How can a small protein grip a surface that mixes greasy side chains with charged and polar groups? The site considered here, on a PRELI/MSF1 domain-containing protein from sea stars (Asteroidea), sets phenylalanines and isoleucines among lysines, across helices and loops. A binder has to cover the hydrocarbon while leaving polar groups either in water or with a partner. Everything said here about structures and binding outcomes comes from computed predictions, not measurements.

Target sequence: MFEVIINHVYKFPFDLVVRTHFTKYPTNKEQNVIGMKTVEERIDRESGVEYKRRVATCKNILPSIFRKIQLLNEDAVYLEEETWHDRRGKRLTVKSRSLTWNKYADAWEESEYSICSENTNWTKLKQTGGLHIKGFGVFGGMIEMFLQGFANKGGLKAIRIMEELMTESISLRNFTRVGSSST

Starting minibinder, 66 residues: MDARDIEQILQRYVSEDQGVPPGEVRFLDIYWDADTDETLYRVRYGGVEHDISEEKVARYLARADR

Predicted structure:
Amino acid sequence: MFEVIINHVYKFPFDLVVRTHFTKYPTNKEQNVIGMKTVEERIDRESGVEYKRRVATCKNILPSIFRKIQLLNEDAVYLEEETWHDRRGKRLTVKSRSLTWNKYADAWEESEYSICSENTNWTKLKQTGGLHIKGFGVFGGMIEMFLQGFANKGGLKAIRIMEELMTESISLRNFTRVGSSST
Amino acid sequence: MDARDIEQILQRYVSEDQGVPPGEVRFLDIYWDADTDETLYRVRYGGVEHDISEEKVARYLARADR
């Protein structure tokens, strides 16, 4: 079993960060996430918190040597994402877990986005993820080692993708406004 | 299959590809490179770390098993 912890500050406003989180996939910047489908939405009328449940379709990134185990040789992997968006409190909580192979592995991730205390125009991210493989003998440890590296680097890549998308969004808006104004 | 099995595969591959004695080759890690979207083996031989494409090793083994 392993855990990954990421702390990051986006130098972008909370509302832009949240909007980008919900629209970032699929994207050609990350080919491992092939699709994203909203399967449930509701609002807690008392608190105003918006709940959303989404299912991501991802490529099976396990190396071929691990996929010799037929159970692990799936064409695609499915992840469930649950979000609680507190518009009043400027907080987004994200919880994800693997649906694929869930009898044999516990894979999870939790993220919290909130206003950065150092600058209220910035957004703080705290992310924790973990994996525990419950089978496959000695081979399970090797799968965990690979996935720990993948999770660490994938988490950092996801941050880069978010920043690129937000930067591009601002640049495109500025380009459109300049073109309109000059005529 | 475990780390020892993977090391034996890599020893065979590197010996045939690079002419290095198999006993000199050590398996260190298998990892995903987020920038290139490749899976790589990290091995040590000749006193230096090398990264080897998992895909190339898999193709080599598929040919060798025929």

Mutations always refer to the binder. Each variant is made from, and compared with, the working design, meaning the best so far.

## Position 54

The starting design has no reliable placement on the target, so Glu54, in its second helix, has no assignable contacts. What does shortening it with p.Glu54Asp do?

The modelled interface improves greatly, and this variant becomes the working design. Asp54 lies against target Pro63 and Ser64, hydrogen-bonding to both the backbone and side chain of Ser64. The shorter arm probably holds the carboxylate at a suitable distance with less freedom to move.

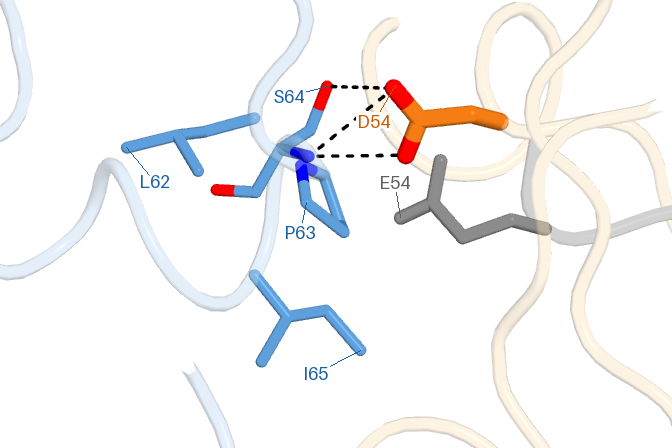
p.Glu54Asp is shown with the old side chain gray, the new one orange, and target Leu62, Pro63, Ser64 and Ile65 blue. In every panel, a dashed line is a polar contact in that particular model; the text goes by what most predictions agree on, which may be fewer bonds.

## Position 6

Ile6, in the binder's first helix, touches target Ile65, Phe66 and Met142. Does swapping isomers with p.Ile6Leu matter?

Predicted affinity falls sharply. Leu6 keeps two of those partners but misses Phe66, and binder Ile9 and Val57 also lose contacts. Side-chain shape seems to matter here, beyond hydrophobicity alone.

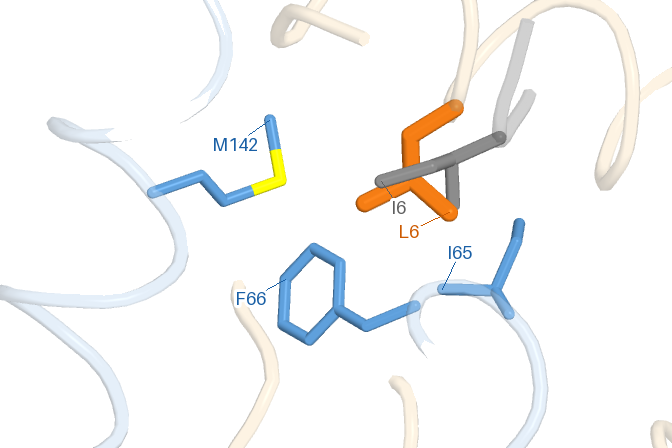
p.Ile6Leu is shown with target Ile65, Phe66 and Met142.

## Positions 1 and 31

The binder's terminal Met1 rests on target Ile65 and Phe139, while Tyr31, in its first strand, grazes target Phe146 and Lys153. How does p.Met1Glu with p.Tyr31Ser fare?

The pair is disfavored by the calculation. Glu1 only brushes target Val138, although binder Asp2 moves against target Val138 and Phe139, and Ser31 stays peripheral. Replacing methionine with a charge beside nonpolar residues is a plausible cause, but neither mutation is tested alone.

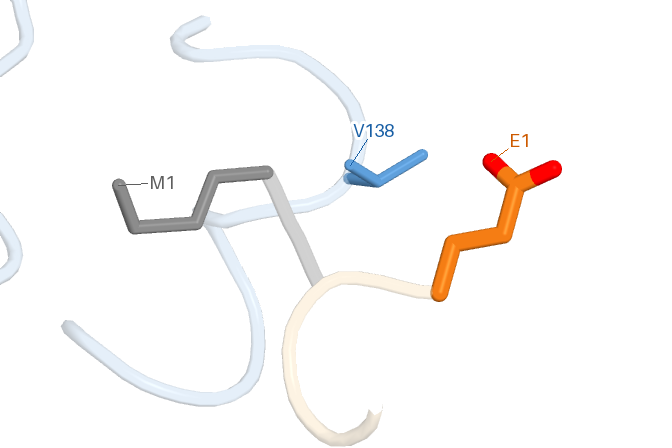
p.Met1Glu appears near target Val138, with the old binder laid onto the new pose.

## Position 34

In a binder loop, the backbone of Ala34 hydrogen-bonds to target Lys157. What follows from p.Ala34Lys?

Computed binding goes down steeply. That bond disappears, and Lys34 lies against target Lys153. A positive charge is probably unwelcome beside these lysines.

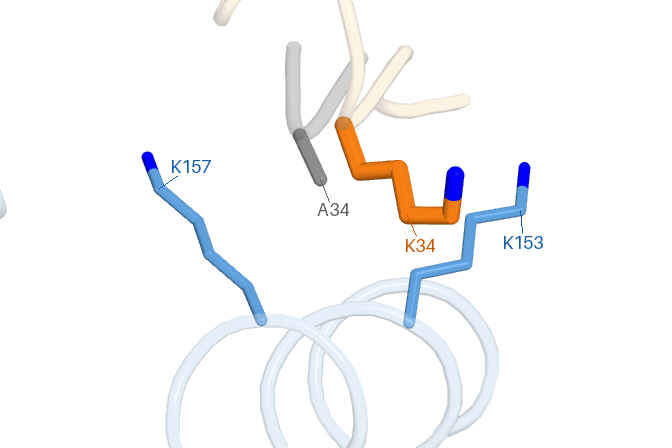
p.Ala34Lys is shown with target Lys153 and Lys157.

## Position 39

Thr39, in the binder's second strand, contacts target Pro63 and Phe146. What does the greasier p.Thr39Leu bring?

Predicted affinity is about the same, so Thr39 stays. Leu39 meets the same partners, while binder Ile30 loses target Phe146, Met1 loses target Phe139, and the binder's Trp32 gains contacts. These shifts may cancel.

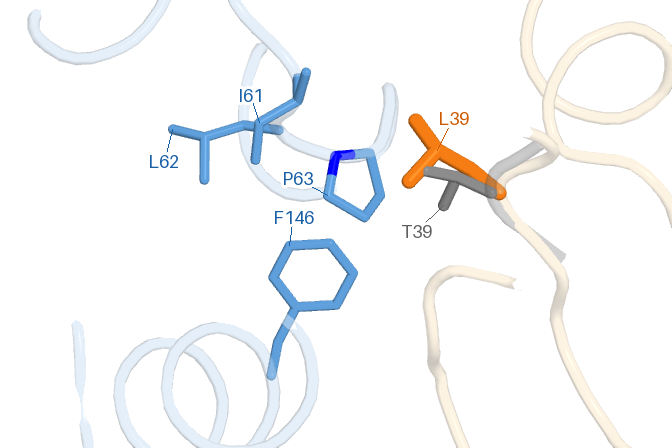
p.Thr39Leu appears with target Ile61, Leu62, Pro63 and Phe146.

## Positions 6 and 35

Binder Ile6 sits against target Ile65, Phe66 and Met142, and binder loop residue Asp35 forms a salt bridge with target Arg160. What happens with p.Ile6Ser and p.Asp35Pro?

The modelled interface deteriorates badly. Ser6 reaches only target Ile65, Pro35 has no steady partner, and binder Met1 and Ile9 lose contacts too. Lost nonpolar burial and the lost charge pair could both contribute.

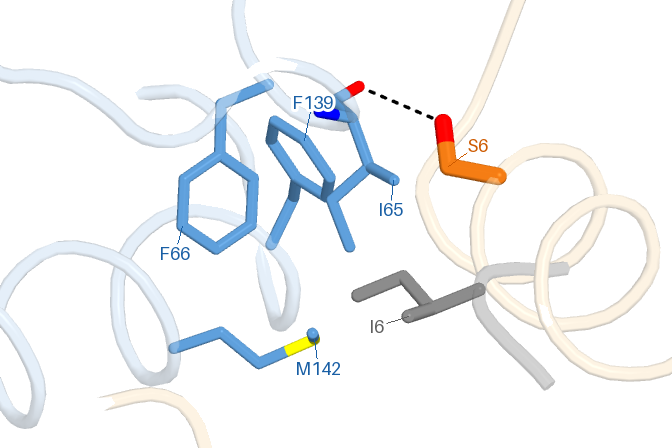
p.Ile6Ser is shown with target Ile65, Phe66, Phe139 and Met142.

## Positions 9 and 61

Ile9 and Leu61, on the binder's first and second helices, both touch target Ile65 and Lys68, and Leu61 also meets target Ser64. How does p.Ile9Glu with p.Leu61Phe compare?

It is inferior by the score. Glu9 loses target Lys68 despite their opposite charges. Phe61 keeps its neighbors, but binder Leu10 and Val57 leave target Ile65. Either the charge or the larger ring may unsettle this hydrophobic cluster.

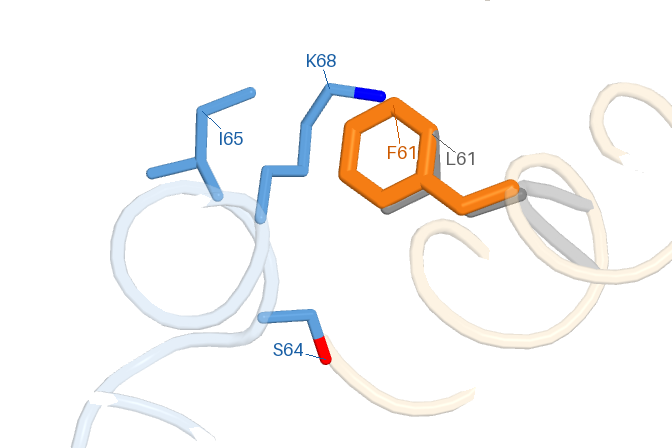
p.Leu61Phe is shown with target Ser64, Ile65 and Lys68.

## Positions 30 and 61

Ile30, in the binder's first strand, contacts target Pro63, Phe66 and Phe146, and binder Leu61 contacts target Ser64, Ile65 and Lys68. What comes of p.Ile30Arg with p.Leu61Met?

The calculation strongly disfavors the pair and finds no dependable bound arrangement. Putting arginine's charge into a nonpolar patch is the likelier difficulty, though the methionine's effect cannot be separated.

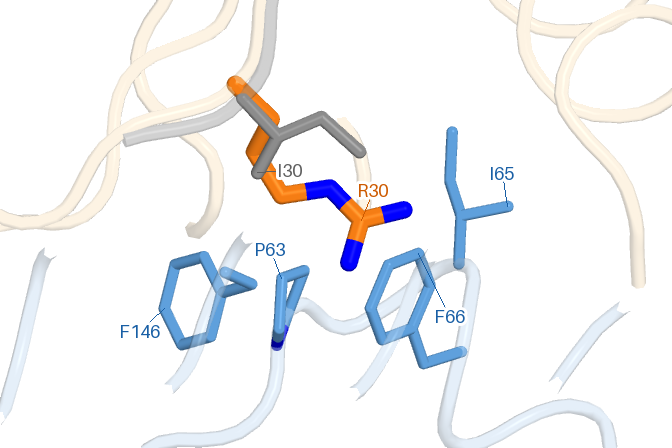
p.Ile30Arg is laid onto the earlier design's pose beside target Pro63, Ile65, Phe66 and Phe146.

## Position 2

Asp2, in the binder's opening loop, makes only glancing contact with target Met142. Does p.Asp2Thr make a difference?

Predicted affinity rises, and Thr2 joins the working design. Its own contact remains marginal, but binder Met1 gains target Phe66, and the backbone of binder Trp32 bonds to target Lys153. That bond also appears in disfavored variants, so it is an insufficient explanation. The benefit may come indirectly, through the seating of the terminus.

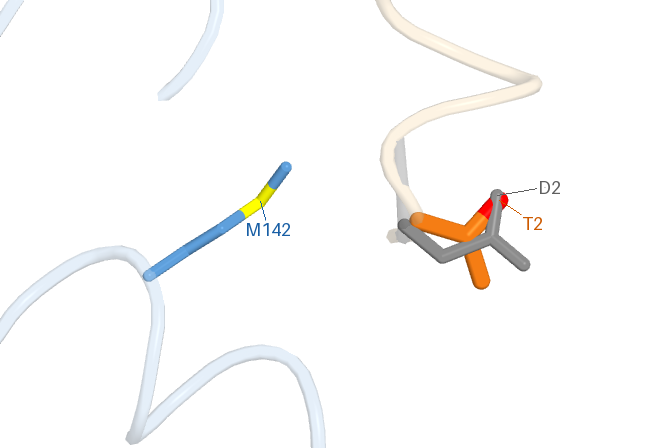
p.Asp2Thr appears beside target Met142.

## Position 57

Val57, in the binder's second helix, leans on target Ile65. What does one more carbon, through p.Val57Ile, do?

Computed binding goes down. Ile57 keeps the same partner, but binder Met1 loses target Phe66 and binder Ile9 loses target Lys68. The extra bulk may nudge the surfaces apart.

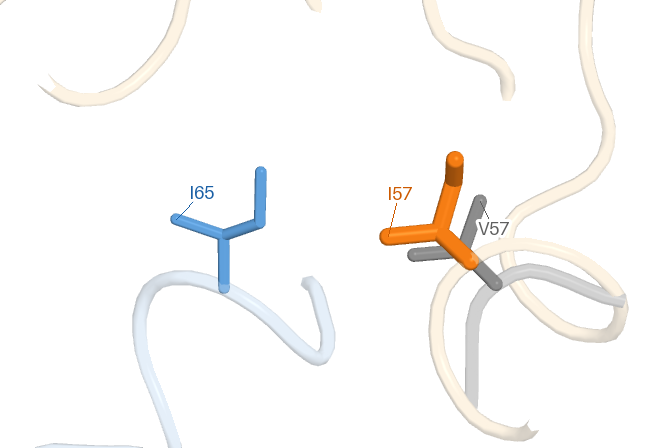
p.Val57Ile is shown with target Ile65.

## Position 32

Trp32, in the binder's first strand, covers target Phe146, Phe150, Lys153 and Gly154, and its backbone bonds to that lysine. What is the effect of p.Trp32Gln?

Predicted affinity falls a long way, and the binder can no longer be placed with confidence. Glutamine presumably cannot replace the broad aromatic face that tryptophan offers the phenylalanines.

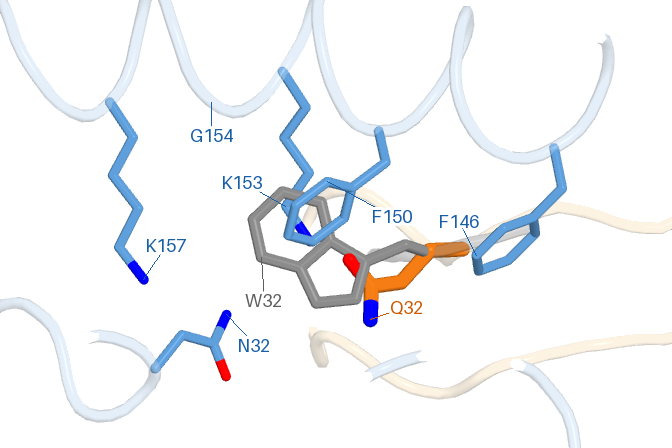
p.Trp32Gln appears with target residues including Phe146, Phe150, Lys153 and Gly154.

## Positions 9 and 54

Binder Ile9 touches target Ile65 and Lys68, while binder Asp54 meets target Pro63 and hydrogen-bonds to target Ser64. How does p.Ile9Glu with p.Asp54Pro fare?

This variant is far inferior by the score, with no trustworthy pose. Proline removes the bonding carboxylate and may distort the helix, while glutamate brings charge to a nonpolar contact. Either could be costly.

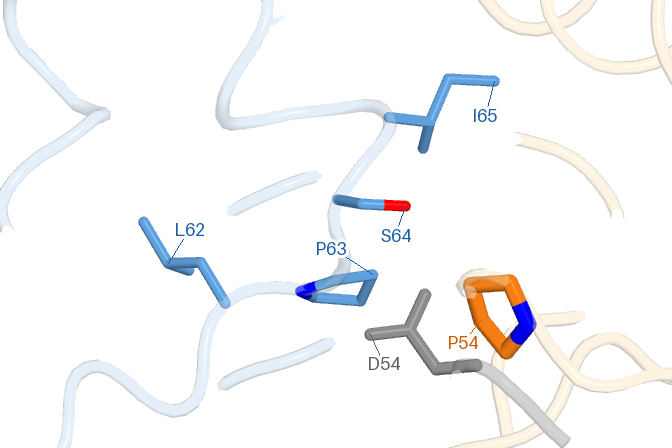
p.Asp54Pro is shown with target Leu62, Pro63, Ser64 and Ile65.

## Positions 34 and 54

Binder Ala34 bonds through its backbone to target Lys157, and binder Asp54 bonds to target Ser64. What results from p.Ala34Glu with p.Asp54Tyr?

The modelled interface deteriorates severely, leaving the placement uncertain. The share of Glu34 is unknown, but glutamate, proline and tyrosine at binder position 54 all accompany unreliable poses, suggesting a need for aspartate's particular length and bonding.

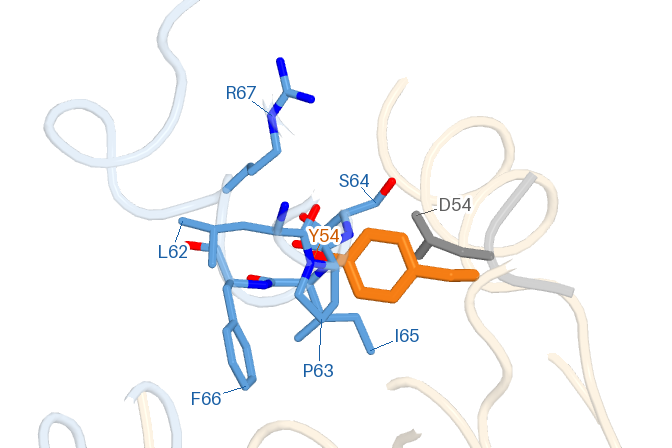
p.Asp54Tyr is laid onto the earlier design's pose beside target Leu62 through Arg67.

## Positions 37 and 39

In the binder's second strand, Asp37 hydrogen-bonds to target Asn32 and lies near target Glu30, while Thr39 touches target Pro63 and Phe146. What do p.Asp37Asn and p.Thr39Pro do together?

Computed binding goes up, and both enter the working design. Asn37 keeps the hydrogen bond without placing like charges together, and Pro39 keeps both partners. Binder Trp32 gains target Ile61 while giving up its packing against target Lys153 and Gly154, and binder Ala34 loses its backbone bond. Relieved repulsion, a stiffer backbone, or both may explain the gain.

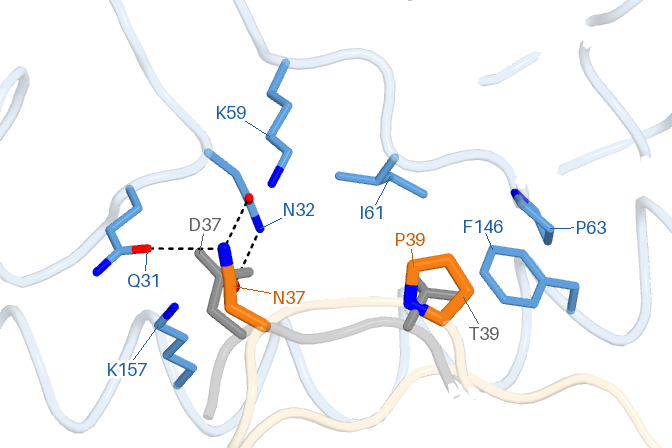
p.Asp37Asn and p.Thr39Pro appear with target residues including Asn32, Ile61, Pro63 and Phe146.

## Positions 31 and 61

Binder Tyr31 skims target Phe146 and Lys153, and binder Leu61 rests on target Ser64, Ile65 and Lys68. How does p.Tyr31Phe with p.Leu61Phe compare?

It is heavily disfavored by the calculation. Phe31 remains peripheral, Phe61 loses target Ser64, and binder Ile9 loses target Lys68. Both variants carrying Phe61 fare poorly, which suggests crowding, although neither isolates it.

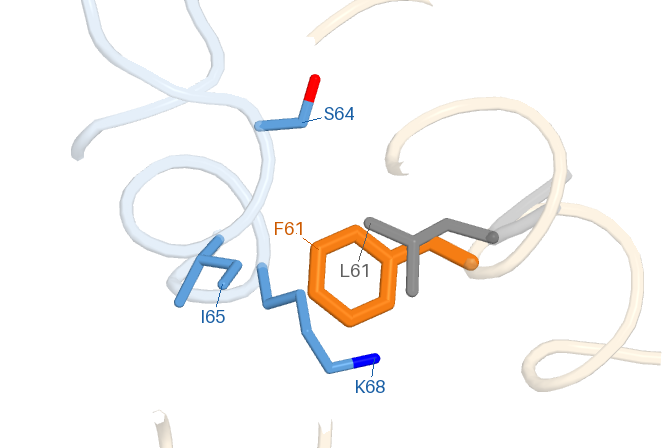
p.Leu61Phe appears beside target Ser64, Ile65 and Lys68.

## Position 58

Ala58, in the binder's second helix, scarcely reaches target Ser64. What does the longer p.Ala58Gln change?

Computed binding holds about level, and Ala58 stays. Gln58 now lies against target Ser64, but the contact may only repay the cost of restraining a flexible side chain.

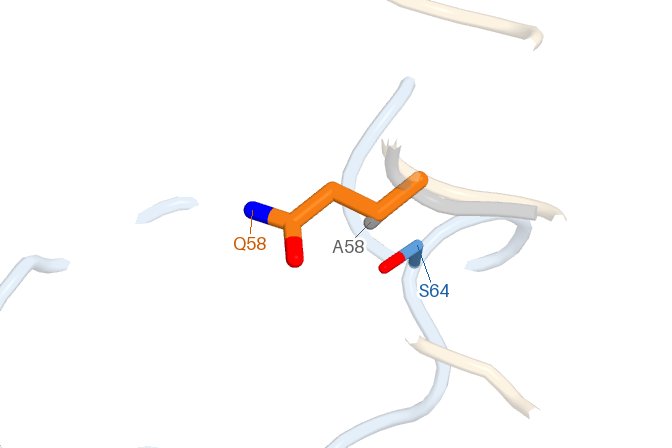
p.Ala58Gln is shown with target Ser64.

## Position 41

Tyr41, in the binder's second strand, contacts target Pro63 and Ile65 and hydrogen-bonds to the backbone of target Ser64 and Ile65. What happens when p.Tyr41Phe removes its hydroxyl?

Predicted affinity falls sharply. Phe41 still touches target Ile65 but loses the hydrogen bonding and target Pro63. The hydroxyl probably both satisfies the target backbone and positions the ring.

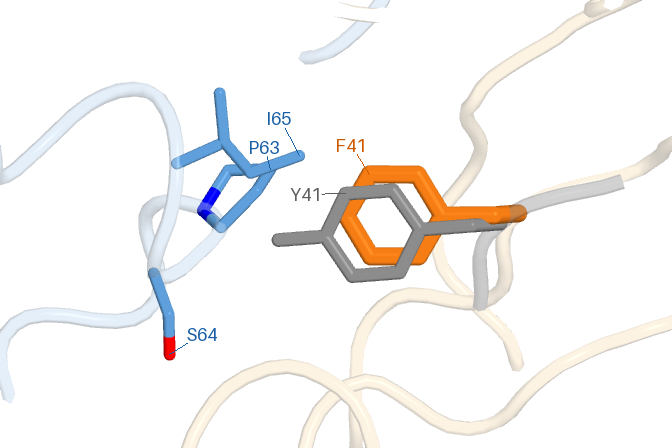
p.Tyr41Phe appears with target Pro63, Ser64 and Ile65.

## The resulting design

The best design overall carries p.Asp2Thr, p.Asp37Asn, p.Thr39Pro and p.Glu54Asp. It is far superior to the start by the score, and its interface is predicted with confidence.

Final sequence: MTARDIEQILQRYVSEDQGVPPGEVRFLDIYWDADTNEPLYRVRYGGVEHDISDEKVARYLARADR

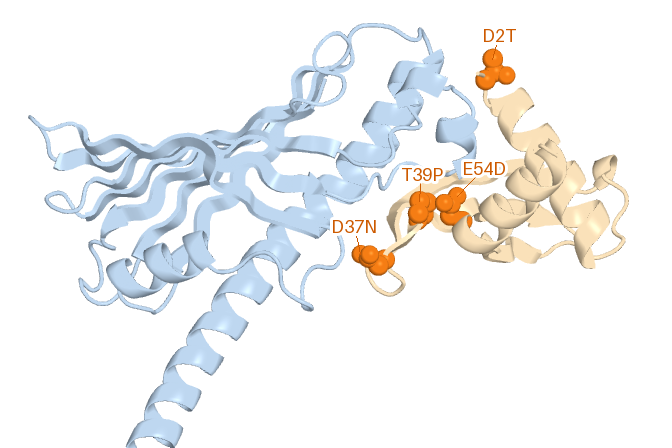
The final complex has the target in pale blue and the binder in pale orange, with side chains that differ from the start as orange spheres.

## What this target wants

The predictions favor precise hydrogen bonding surrounded by closely fitted nonpolar side chains. Binder Asp54 and Tyr41 supply the bonds around target Ser64 and Ile65, and even their near relatives, glutamate and phenylalanine, are strongly disfavored.

Around target Ile65, the models gather binder Met1, Ile6, Ile9, Leu10, Val57 and Leu61. Shape counts, with isoleucine preferred to leucine at position 6 and valine to isoleucine at 57. Around target Phe146, they favor the large aromatic ring of binder Trp32, alongside its Ile30 and Pro39. At the binder's edges, Thr2 is favored, as is neutral Asn37 when paired with Pro39.

The predictions argue against lysine at binder position 34, near the target's own lysines. Less certainly, because the mutations come in pairs, they disfavor charges at binder positions 1, 9 and 30 and an aromatic ring at 61. Simply enlarging a side chain, as with leucine at 39 or glutamine at 58, brings no computed gain.